Interviewer: The target is small ribosomal subunit protein uS17 from the Patescibacteria group, possibly just one domain of it: MKQVTPQTPAAKPPHRRFSGEVVSVSGQKTVRVKVETIKMHPKYRKQYTTRKHFAVHDEKNAAQVGNVILFEECRPLSKTKRWRLIAVVK

The starting antibody Fv, numbered sequentially along each chain, is: VH: QVQLVESGPEMRKPGESLKISCKTSGYRFTAFWIAWVRQLPGKGLQWMGIIYPGDSDTRYHPSVQGHVTMSTDSSLTTAYLQWSSLKASDTGIYYCARVLGTRLYPLGLGSWGQGTLVTVSS VL: DIQLTQSPDSLAVSLGERATINCKSSQSLYSERLGENRLAWYQHKSGQPPKLLFFWASYRASGVSDRFSGSGSGTDFTLTIDNLQAEDVALYYCQHVSRDTSNFGQGTKLEIK

Computed backbone of the complex, before any changes:
Amino acid sequence: MKQVTPQTPAAKPPHRRFSGEVVSVSGQKTVRVKVETIKMHPKYRKQYTTRKHFAVHDEKNAAQVGNVILFEECRPLSKTKRWRLIAVVK
Amino acid sequence: QVQLVESGPEMRKPGESLKISCKTSGYRFTAFWIAWVRQLPGKGLQWMGIIYPGDSDTRYHPSVQGHVTMSTDSSLTTAYLQWSSLKASDTGIYYCARVLGTRLYPLGLGSWGQGTLVTVSS
Amino acid sequence: DIQLTQSPDSLAVSLGERATINCKSSQSLYSERLGENRLAWYQHKSGQPPKLLFFWASYRASGVSDRFSGSGSGTDFTLTIDNLQAEDVALYYCQHVSRDTSNFGQGTKLEIK
Repeated sequence: MKQVTPQTPAAKPPHRRFSGEVVSVSGQKTVRVKVETIKMHPKYRKQYTTRKHFAVHDEKNAAQVGNVILFEECRPLSKTKRWRLIAVVK
Repeated sequence: QVQLVESGPEMRKPGESLKISCKTSGYRFTAFWIAWVRQLPGKGLQWMGIIYPGDSDTRYHPSVQGHVTMSTDSSLTTAYLQWSSLKASDTGIYYCARVLGTRLYPLGLGSWGQGTLVTVSS
Repeated sequence: DIQLTQSPDSLAVSLGERATINCKSSQSLYSERLGENRLAWYQHKSGQPPKLLFFWASYRASGVSDRFSGSGSGTDFTLTIDNLQAEDVALYYCQHVSRDTSNFGQGTKLEIK
């Protein structure tokens, strides 16, 4: 008798993924992307925003400043570039 | 903003040629696949194929292979769908769409043209 | 060649209730390289082009109401519409997404009961 096992959840990607806004296009095939996260400060009980910037590889120069993109971690392409574009979503 | 604007309605007789167009704007044309999808009368959506303008890589659904030709003109940021000899069964609505994702990882058809009605009758 | 079968072909659901549309593929759509299922959902209203609802089965496209949800993995996928509204009347399609041959499901017609 075989037991039917649930499928692997879609939330098991091999690489970390983020979305963020393109704030600049630096050189060919690289965009700088801002990711903002709104957090609640536990002690002061106030919202605050954290910002982190990523250098994202854009092989086909698909993204422009102001676009929102989805990107994922990849093997390092340079010392600072270990992220690649998946999609322009906005 | 991303736009795909298709050429206007066409009426033809069987055996005639036709080339319809999909003019794109608001994004880097060579960086995304363009898909063609049709809807024949009384039928659902049918994927016809995709073309990558950056290198002209073209993939057809077997049901239309050899019957249609897809092409692009990057200087006009325009994709084309072409028949050398139309059939009455080609009557339908033809959509172009920009494929989200990358060349290697298409995700879905994110931006669509308004559709081109093609009518083929005697 | 991957075939998609939707069920039901047609359904009628009362306003404010939940609609459920299923899509079954002839082969697994899970990609171990991506860690995702290569499935998209579309809404097609009369007189309009289709609209992308989800990619990778459960990732919501821009401008899609949170009343919609996509789920499933492997060969079995579900589109769920909570709190059904009159503007949700449409045809719904699933699609397996590929750099090669791709197919849509046959479509599911959603109506208000």

Designer: All the structures and binding effects here are computed, and it would take experiments to confirm them.

Interviewer: What happens with light-chain Trp56Glu? That CDR-L2 tryptophan rests against target Arg17, Leu70 and Ile86.

Designer: Predicted affinity falls sharply, and the antibody can no longer be placed reliably. Glutamate might pair with arginine, but it is probably a poor substitute for a broad ring covering leucine and isoleucine. The starting design remains the current lead.

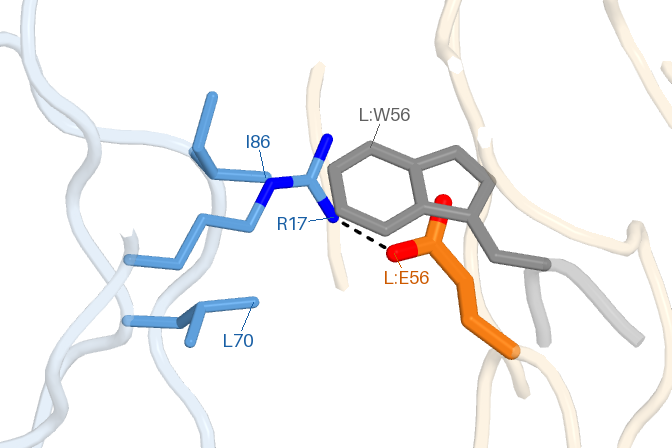
Light-chain Trp56Glu beside target Arg17, Leu70 and Ile86, with close-ups showing the old side chain in gray, the new in orange and target residues in blue. Each close-up shows one of several predicted models, with close polar atoms joined by dashes; only those that persist from model to model count as bonds in the text.

Interviewer: How about heavy-chain Arg103Glu/light-chain Tyr30Phe? The CDR-H3 arginine has no stable contact, and the CDR-L1 tyrosine grazes target Thr8 and Lys12.

Designer: This mutant outperforms the start in silico and becomes the current lead. Heavy-chain Glu103 brushes target Lys60, while light-chain Phe30 finds no consistent partner. Charge reversal may suit this lysine- and arginine-rich target, but the pair alone cannot show which mutation matters.

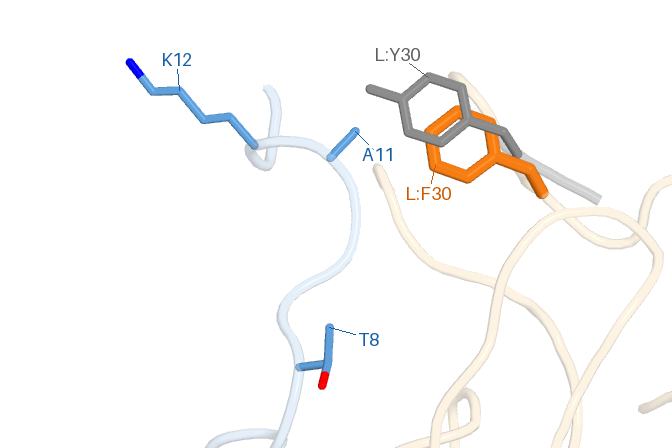
Light-chain Tyr30Phe with target Thr8, Ala11 and Lys12.

Interviewer: Heavy-chain Gly101 in CDR-H3 forms a backbone-to-backbone hydrogen bond with target Val88. What does Gly101Met do?

Designer: It is strongly disfavored by the calculation, and no dependable binding pose emerges. Glycine lets a loop approach a strand closely and adopt unusual backbone angles, so methionine may either crowd the target or distort the loop.

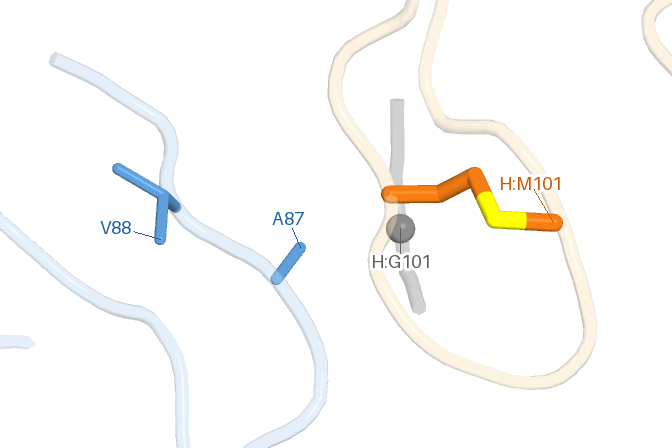
Heavy-chain Gly101Met with target Ala87 and Val88.

Interviewer: And next door, heavy-chain Leu100Val? The leucine lightly contacts target Val88 and Val89.

Designer: Predicted affinity is essentially unchanged, so leucine stays. Valine skims target Ala87 and Val88. Elsewhere, heavy-chain Tyr105 gains hydrogen bonds to target Glu72 and Arg84, and light-chain Trp56 settles against target Arg17, without net benefit. Either aliphatic side chain seems adequate here.

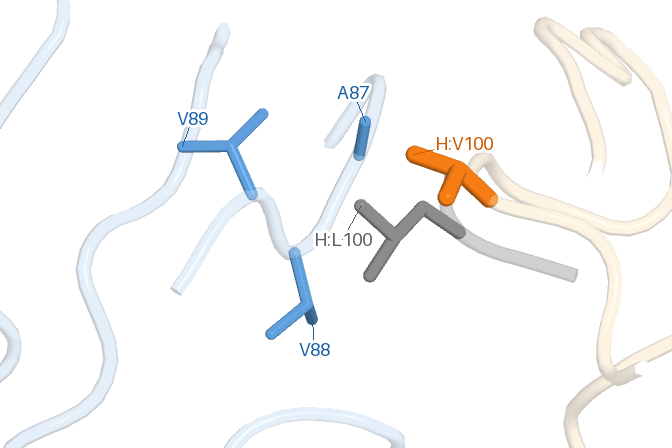
Heavy-chain Leu100Val with target Ala87, Val88 and Val89.

Interviewer: In CDR-H1, heavy-chain Phe32 lies against target Ala62 and Val88. How does Phe32Tyr fare?

Designer: The calculation has no real preference, and phenylalanine is retained. Tyrosine keeps the Ala62 contact and hydrogen-bonds to its backbone. Heavy-chain Arg28 bonds to the target Lys60 backbone, and heavy-chain Tyr105 to target Glu72 and Arg84. However, heavy-chain Thr102 and Leu107 lose contact with target Ile86 and Ala87, respectively, so polar gains may offset nonpolar losses.

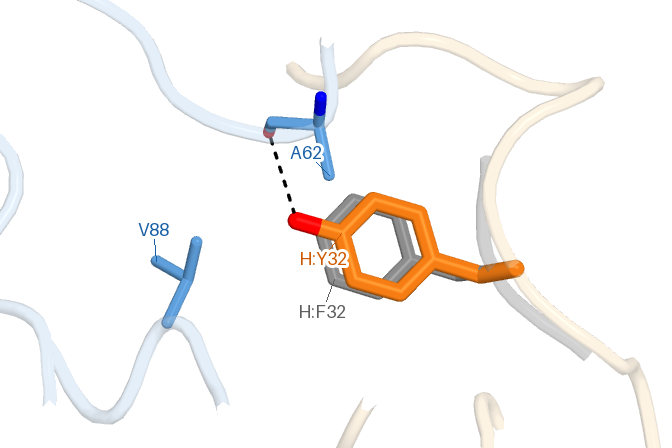
Heavy-chain Phe32Tyr with target Ala62 and Val88.

Interviewer: Consider heavy-chain Arg28Ser/Gly101Leu. The CDR-H1 arginine leans on target Asn61, and the glycine has its backbone bond to target Val88.

Designer: This is a far poorer predicted binder, with no trustworthy placement on the target. Given the methionine result, replacing the glycine could be enough to explain it. The effect of losing the arginine cannot be separated out.

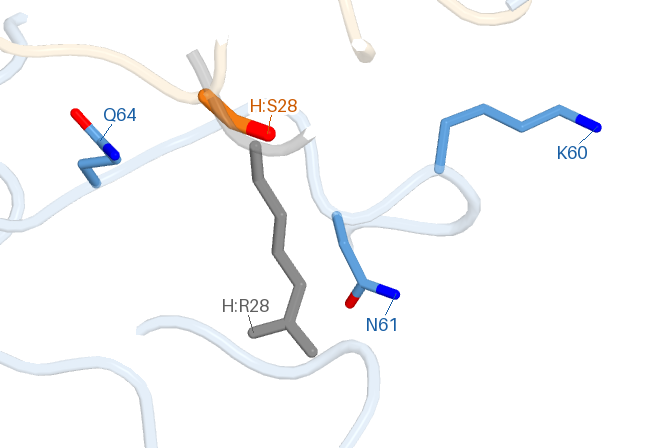
Heavy-chain Arg28Ser with target Lys60, Asn61 and Gln64.

Interviewer: What about heavy-chain Val99Asp? That CDR-H3 valine makes no persistent target contact.

Designer: Predicted affinity rises substantially, making this the current lead. The aspartate makes no persistent contact either. Yet heavy-chain Leu100 gains a backbone-to-backbone hydrogen bond with target Val88, and heavy-chain Tyr105 sits against target Glu72 and hydrogen-bonds to it. I infer an indirect effect on loop shape, perhaps helped by added negative charge.

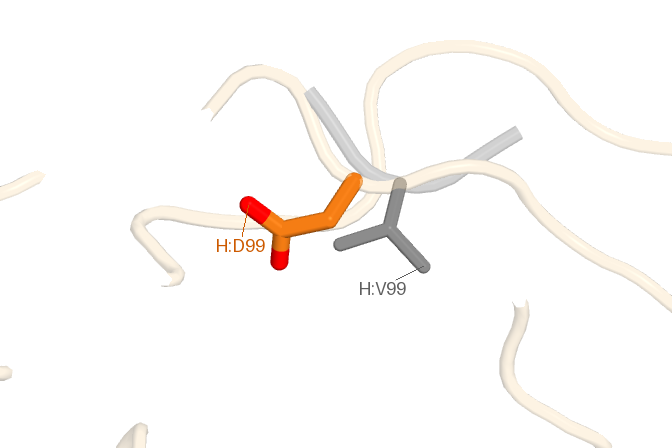
Heavy-chain Val99Asp, with no target residue near enough to be drawn.

Interviewer: Take heavy-chain Gly26Asp/Leu107Trp. The CDR-H1 glycine just reaches target Gln64, and the CDR-H3 leucine rests on target Ala87.

Designer: The mutant underperforms badly in silico. Tryptophan covers target Leu70, Ile86 and Ala87 and hydrogen-bonds to the Ile86 backbone, while aspartate still only grazes Gln64. Heavy-chain Arg28 loses its bond to the target Asn61 backbone. Either an altered CDR-H1 or the bulky ring could be responsible, and a larger local contact does not guarantee better predicted binding.

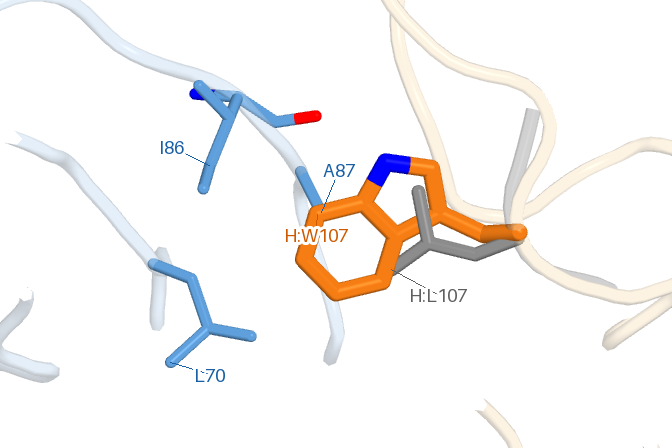
Heavy-chain Leu107Trp with target Leu70, Ile86 and Ala87.

Interviewer: Light-chain Phe30 now touches target Pro9. What does the reversion Phe30Tyr show?

Designer: Predicted affinity holds about level, and phenylalanine stays. Tyrosine has no lasting target contact, so the Pro9 contact looks dispensable. This hints that heavy-chain Arg103Glu drove the earlier paired gain, although the background has since changed.

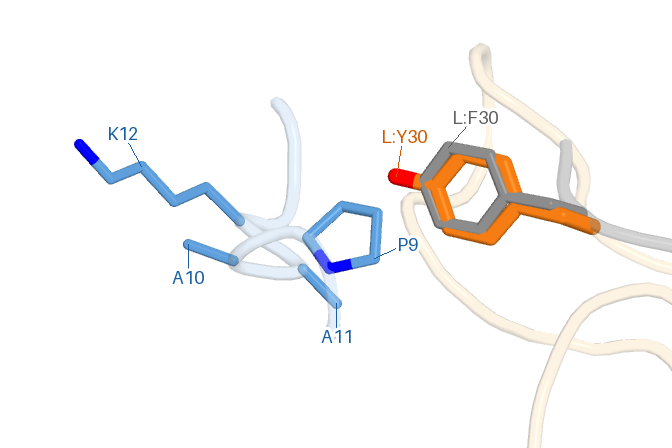
Light-chain Phe30Tyr with target Pro9, Ala10, Ala11 and Lys12.

Interviewer: And light-chain Glu32Leu/Phe55Leu? The CDR-L1 glutamate brushes target Pro14, and the framework phenylalanine lies against target Val89.

Designer: Predicted affinity decreases. Light-chain Leu32 meets target Pro9, but Leu55 has no regular partner. Heavy-chain Tyr105 also loses its hold on target Glu72, and heavy-chain Leu107 leaves target Ala87. The cost could come from removing the ring, the negative charge or both.

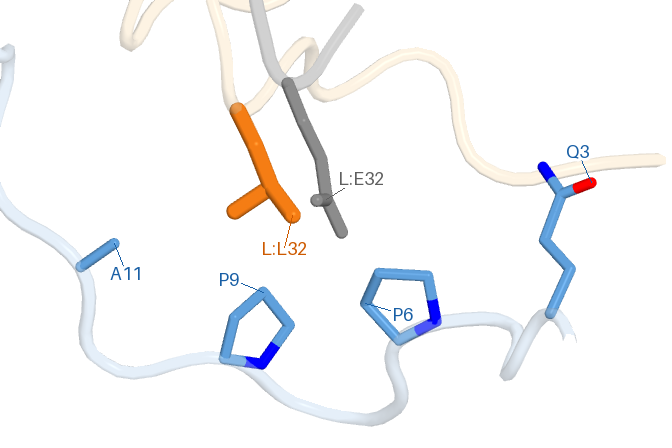
Light-chain Glu32Leu with target Gln3, Pro6, Pro9 and Ala11.

Interviewer: What of heavy-chain Gly101Trp/Glu103Gln? In the current lead, the glycine skims target Ile86 and Ala87, and the glutamate sits against target Lys60.

Designer: The pair is heavily disfavored by the calculation. Despite its size, tryptophan only grazes target Ile86, while glutamine gives up Lys60 for faint contact with Leu85 and Ile86. The result fits a need for glycine at heavy-chain 101, though the glutamine may contribute.

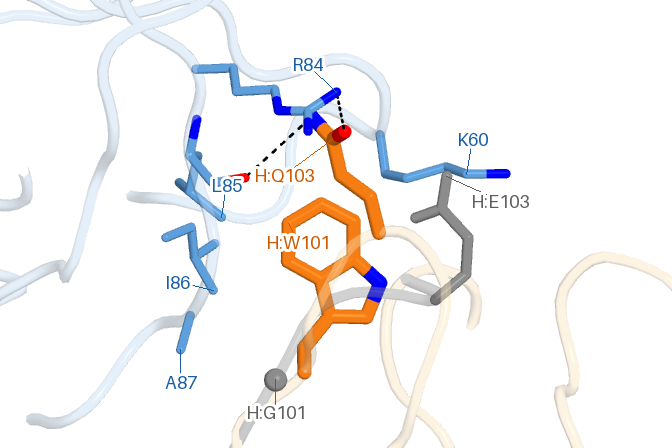
Heavy-chain Gly101Trp/Glu103Gln with target Lys60, Arg84, Leu85, Ile86 and Ala87.

Interviewer: How does heavy-chain Leu107Ala do, shortening the side chain that meets target Ala87?

Designer: It performs much like the current lead in silico and is not adopted. Alanine loses that contact, and light-chain Trp56 slips off target Arg17 and Leu70. Meanwhile, light-chain Phe30 reaches target Ala11, and light-chain Ser58 touches target Pro6 and forms a backbone bond with Gln7. These contacts near the target's N-terminus may compensate.

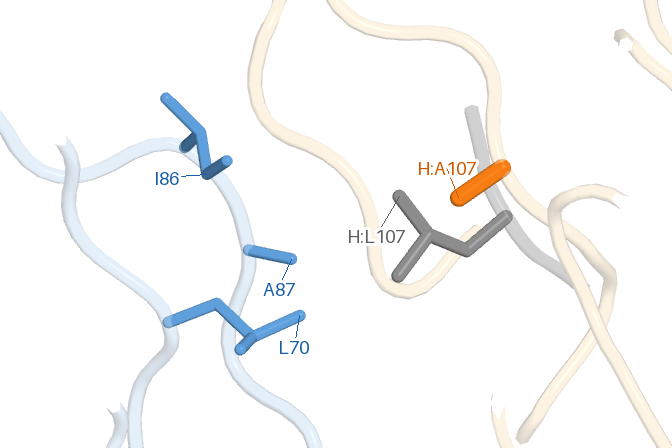
Heavy-chain Leu107Ala with target Leu70, Ile86 and Ala87.

Interviewer: What happens with heavy-chain Phe32Asn, at the ring touching target Ala62 and Val88?

Designer: Predicted affinity falls steeply, and the modelled pose becomes unreliable. Since tyrosine is tolerated here, the likely requirement is a large ring over this nonpolar patch, which small, polar asparagine cannot supply.

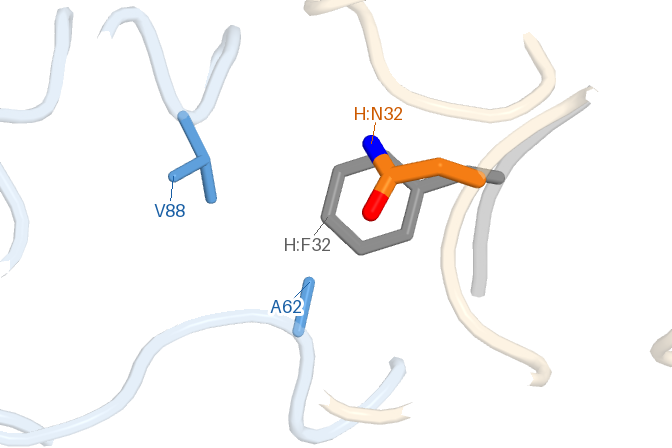
Heavy-chain Phe32Asn with target Ala62 and Val88.

Interviewer: And heavy-chain Glu103Ser, changing the glutamate beside target Lys60?

Designer: It is a comparable predicted binder, so glutamate remains. Serine lightly touches target Ile86, and light-chain Phe30 gains target Ala11, while heavy-chain Tyr105 and Leu107 no longer nestle against target Glu72 and Ala87. An acid appears optional here, so any earlier benefit may have come from removing the arginine.

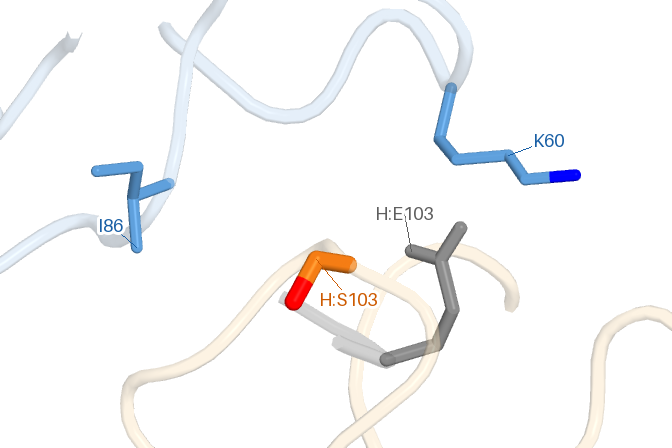
Heavy-chain Glu103Ser with target Lys60 and Ile86.

Interviewer: What does light-chain Phe30Asn do, replacing the ring next to target Pro9?

Designer: This mutant is a poorer predicted binder. Asparagine has no stable contact, and heavy-chain Tyr105 loses its bonds to target Glu72 and Arg84. Heavy-chain Thr102 and Glu103 pick up target Ala62 and Glu59, while light-chain Arg33 approaches the like-charged target Arg17. Because tyrosine also lacks contact yet is tolerated, a ring may matter mainly for supporting CDR-L1.

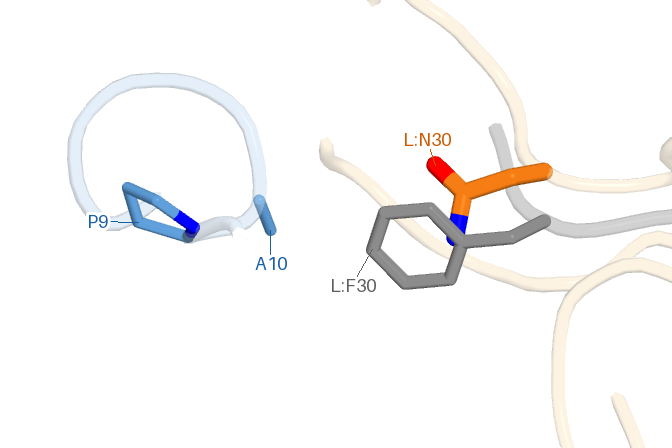
Light-chain Phe30Asn with target Pro9 and Ala10.

Interviewer: Consider heavy-chain Tyr27Pro/light-chain Leu34Gln. The CDR-H1 tyrosine grazes target Gln64, and the CDR-L1 leucine hydrogen-bonds through its backbone to target Arg17.

Designer: Predicted affinity hardly moves, and neither is kept. Both contacts survive, plausibly because one is marginal and the other needs no particular side chain. Heavy-chain Arg28, Glu103 and Leu104 gain contact with target Ala62, Glu59 and Arg84, respectively. Heavy-chain Tyr105 loses its bonds to target Glu72 and Arg84, so those seem replaceable.

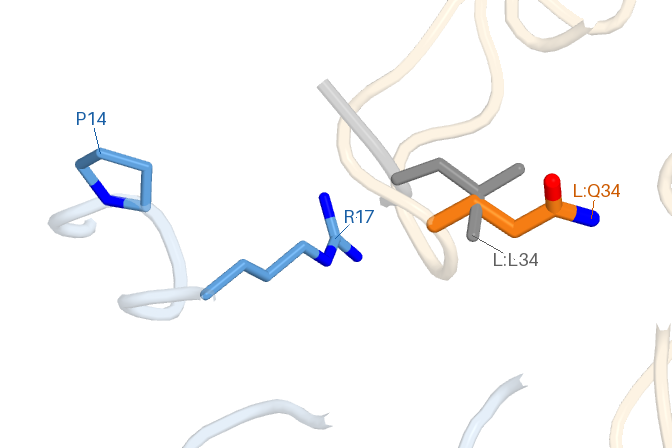
Light-chain Leu34Gln with target Pro14 and Arg17.

Interviewer: How about heavy-chain Leu104Asp? That CDR-H3 leucine makes only glancing contact with target Arg84.

Designer: Predicted affinity increases, and this mutant becomes the current lead. Aspartate has no steady partner, so direct contacts do not explain the gain. Replacing a little-used hydrophobic group with negative charge near a basic surface may help at longer range.

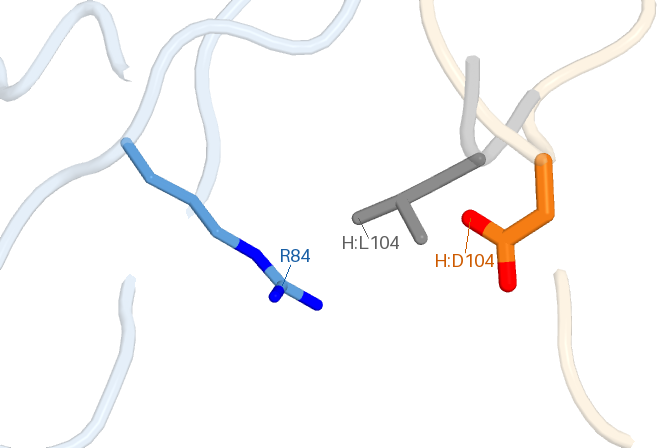
Heavy-chain Leu104Asp with target Arg84.

Interviewer: Which design is best overall?

Designer: The one carrying heavy-chain Val99Asp/Arg103Glu/Leu104Asp and light-chain Tyr30Phe. It far outperforms the start in silico, and its interface is modelled with confidence.

Its sequence is: VH: QVQLVESGPEMRKPGESLKISCKTSGYRFTAFWIAWVRQLPGKGLQWMGIIYPGDSDTRYHPSVQGHVTMSTDSSLTTAYLQWSSLKASDTGIYYCARDLGTEDYPLGLGSWGQGTLVTVSS VL: DIQLTQSPDSLAVSLGERATINCKSSQSLFSERLGENRLAWYQHKSGQPPKLLFFWASYRASGVSDRFSGSGSGTDFTLTIDNLQAEDVALYYCQHVSRDTSNFGQGTKLEIK

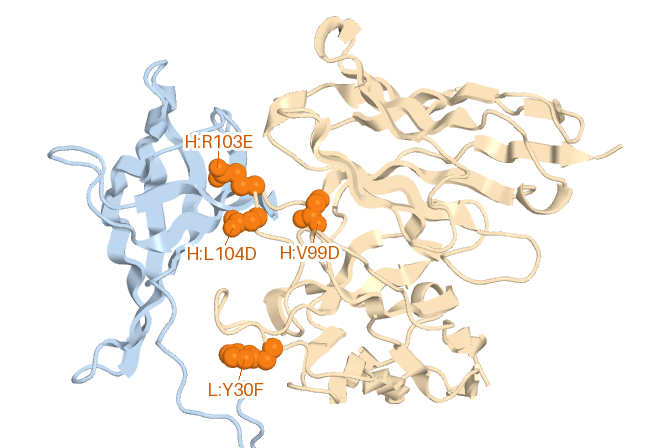
The whole final complex, with the target pale blue, the antibody pale orange and side chains that differ from the start as orange spheres.

Interviewer: What does this target want from a binder?

Designer: The predictions favor a CDR-H3 running closely along the target's C-terminal strand, with heavy-chain Leu100 and Thr102 bonding backbone to backbone with target Val88 and Ile86, and glycine between them. They favor aromatic rings at heavy-chain 32, over target Ala62 and Val88, and at light-chain 56, over target Arg17 and Leu70. A ring also suits light-chain 30, perhaps for loop support.

Around that core, heavy-chain Arg28 bonds to the target Asn61 backbone, heavy-chain Tyr105 bonds to target Glu72 and Arg84, and light-chain Glu36 forms a salt bridge with target Arg17. Light-chain Phe55 covers target Val89. None of these is tested alone, so their individual importance is uncertain.

The calculation also prefers a more acidic CDR-H3, with aspartate at heavy-chain 99 and 104 even without direct salt bridges, and glutamate or serine at 103. It argues against bulk at heavy-chain 101, against trading the key rings for smaller polar or charged residues, and against judging a mutation by its new contacts alone.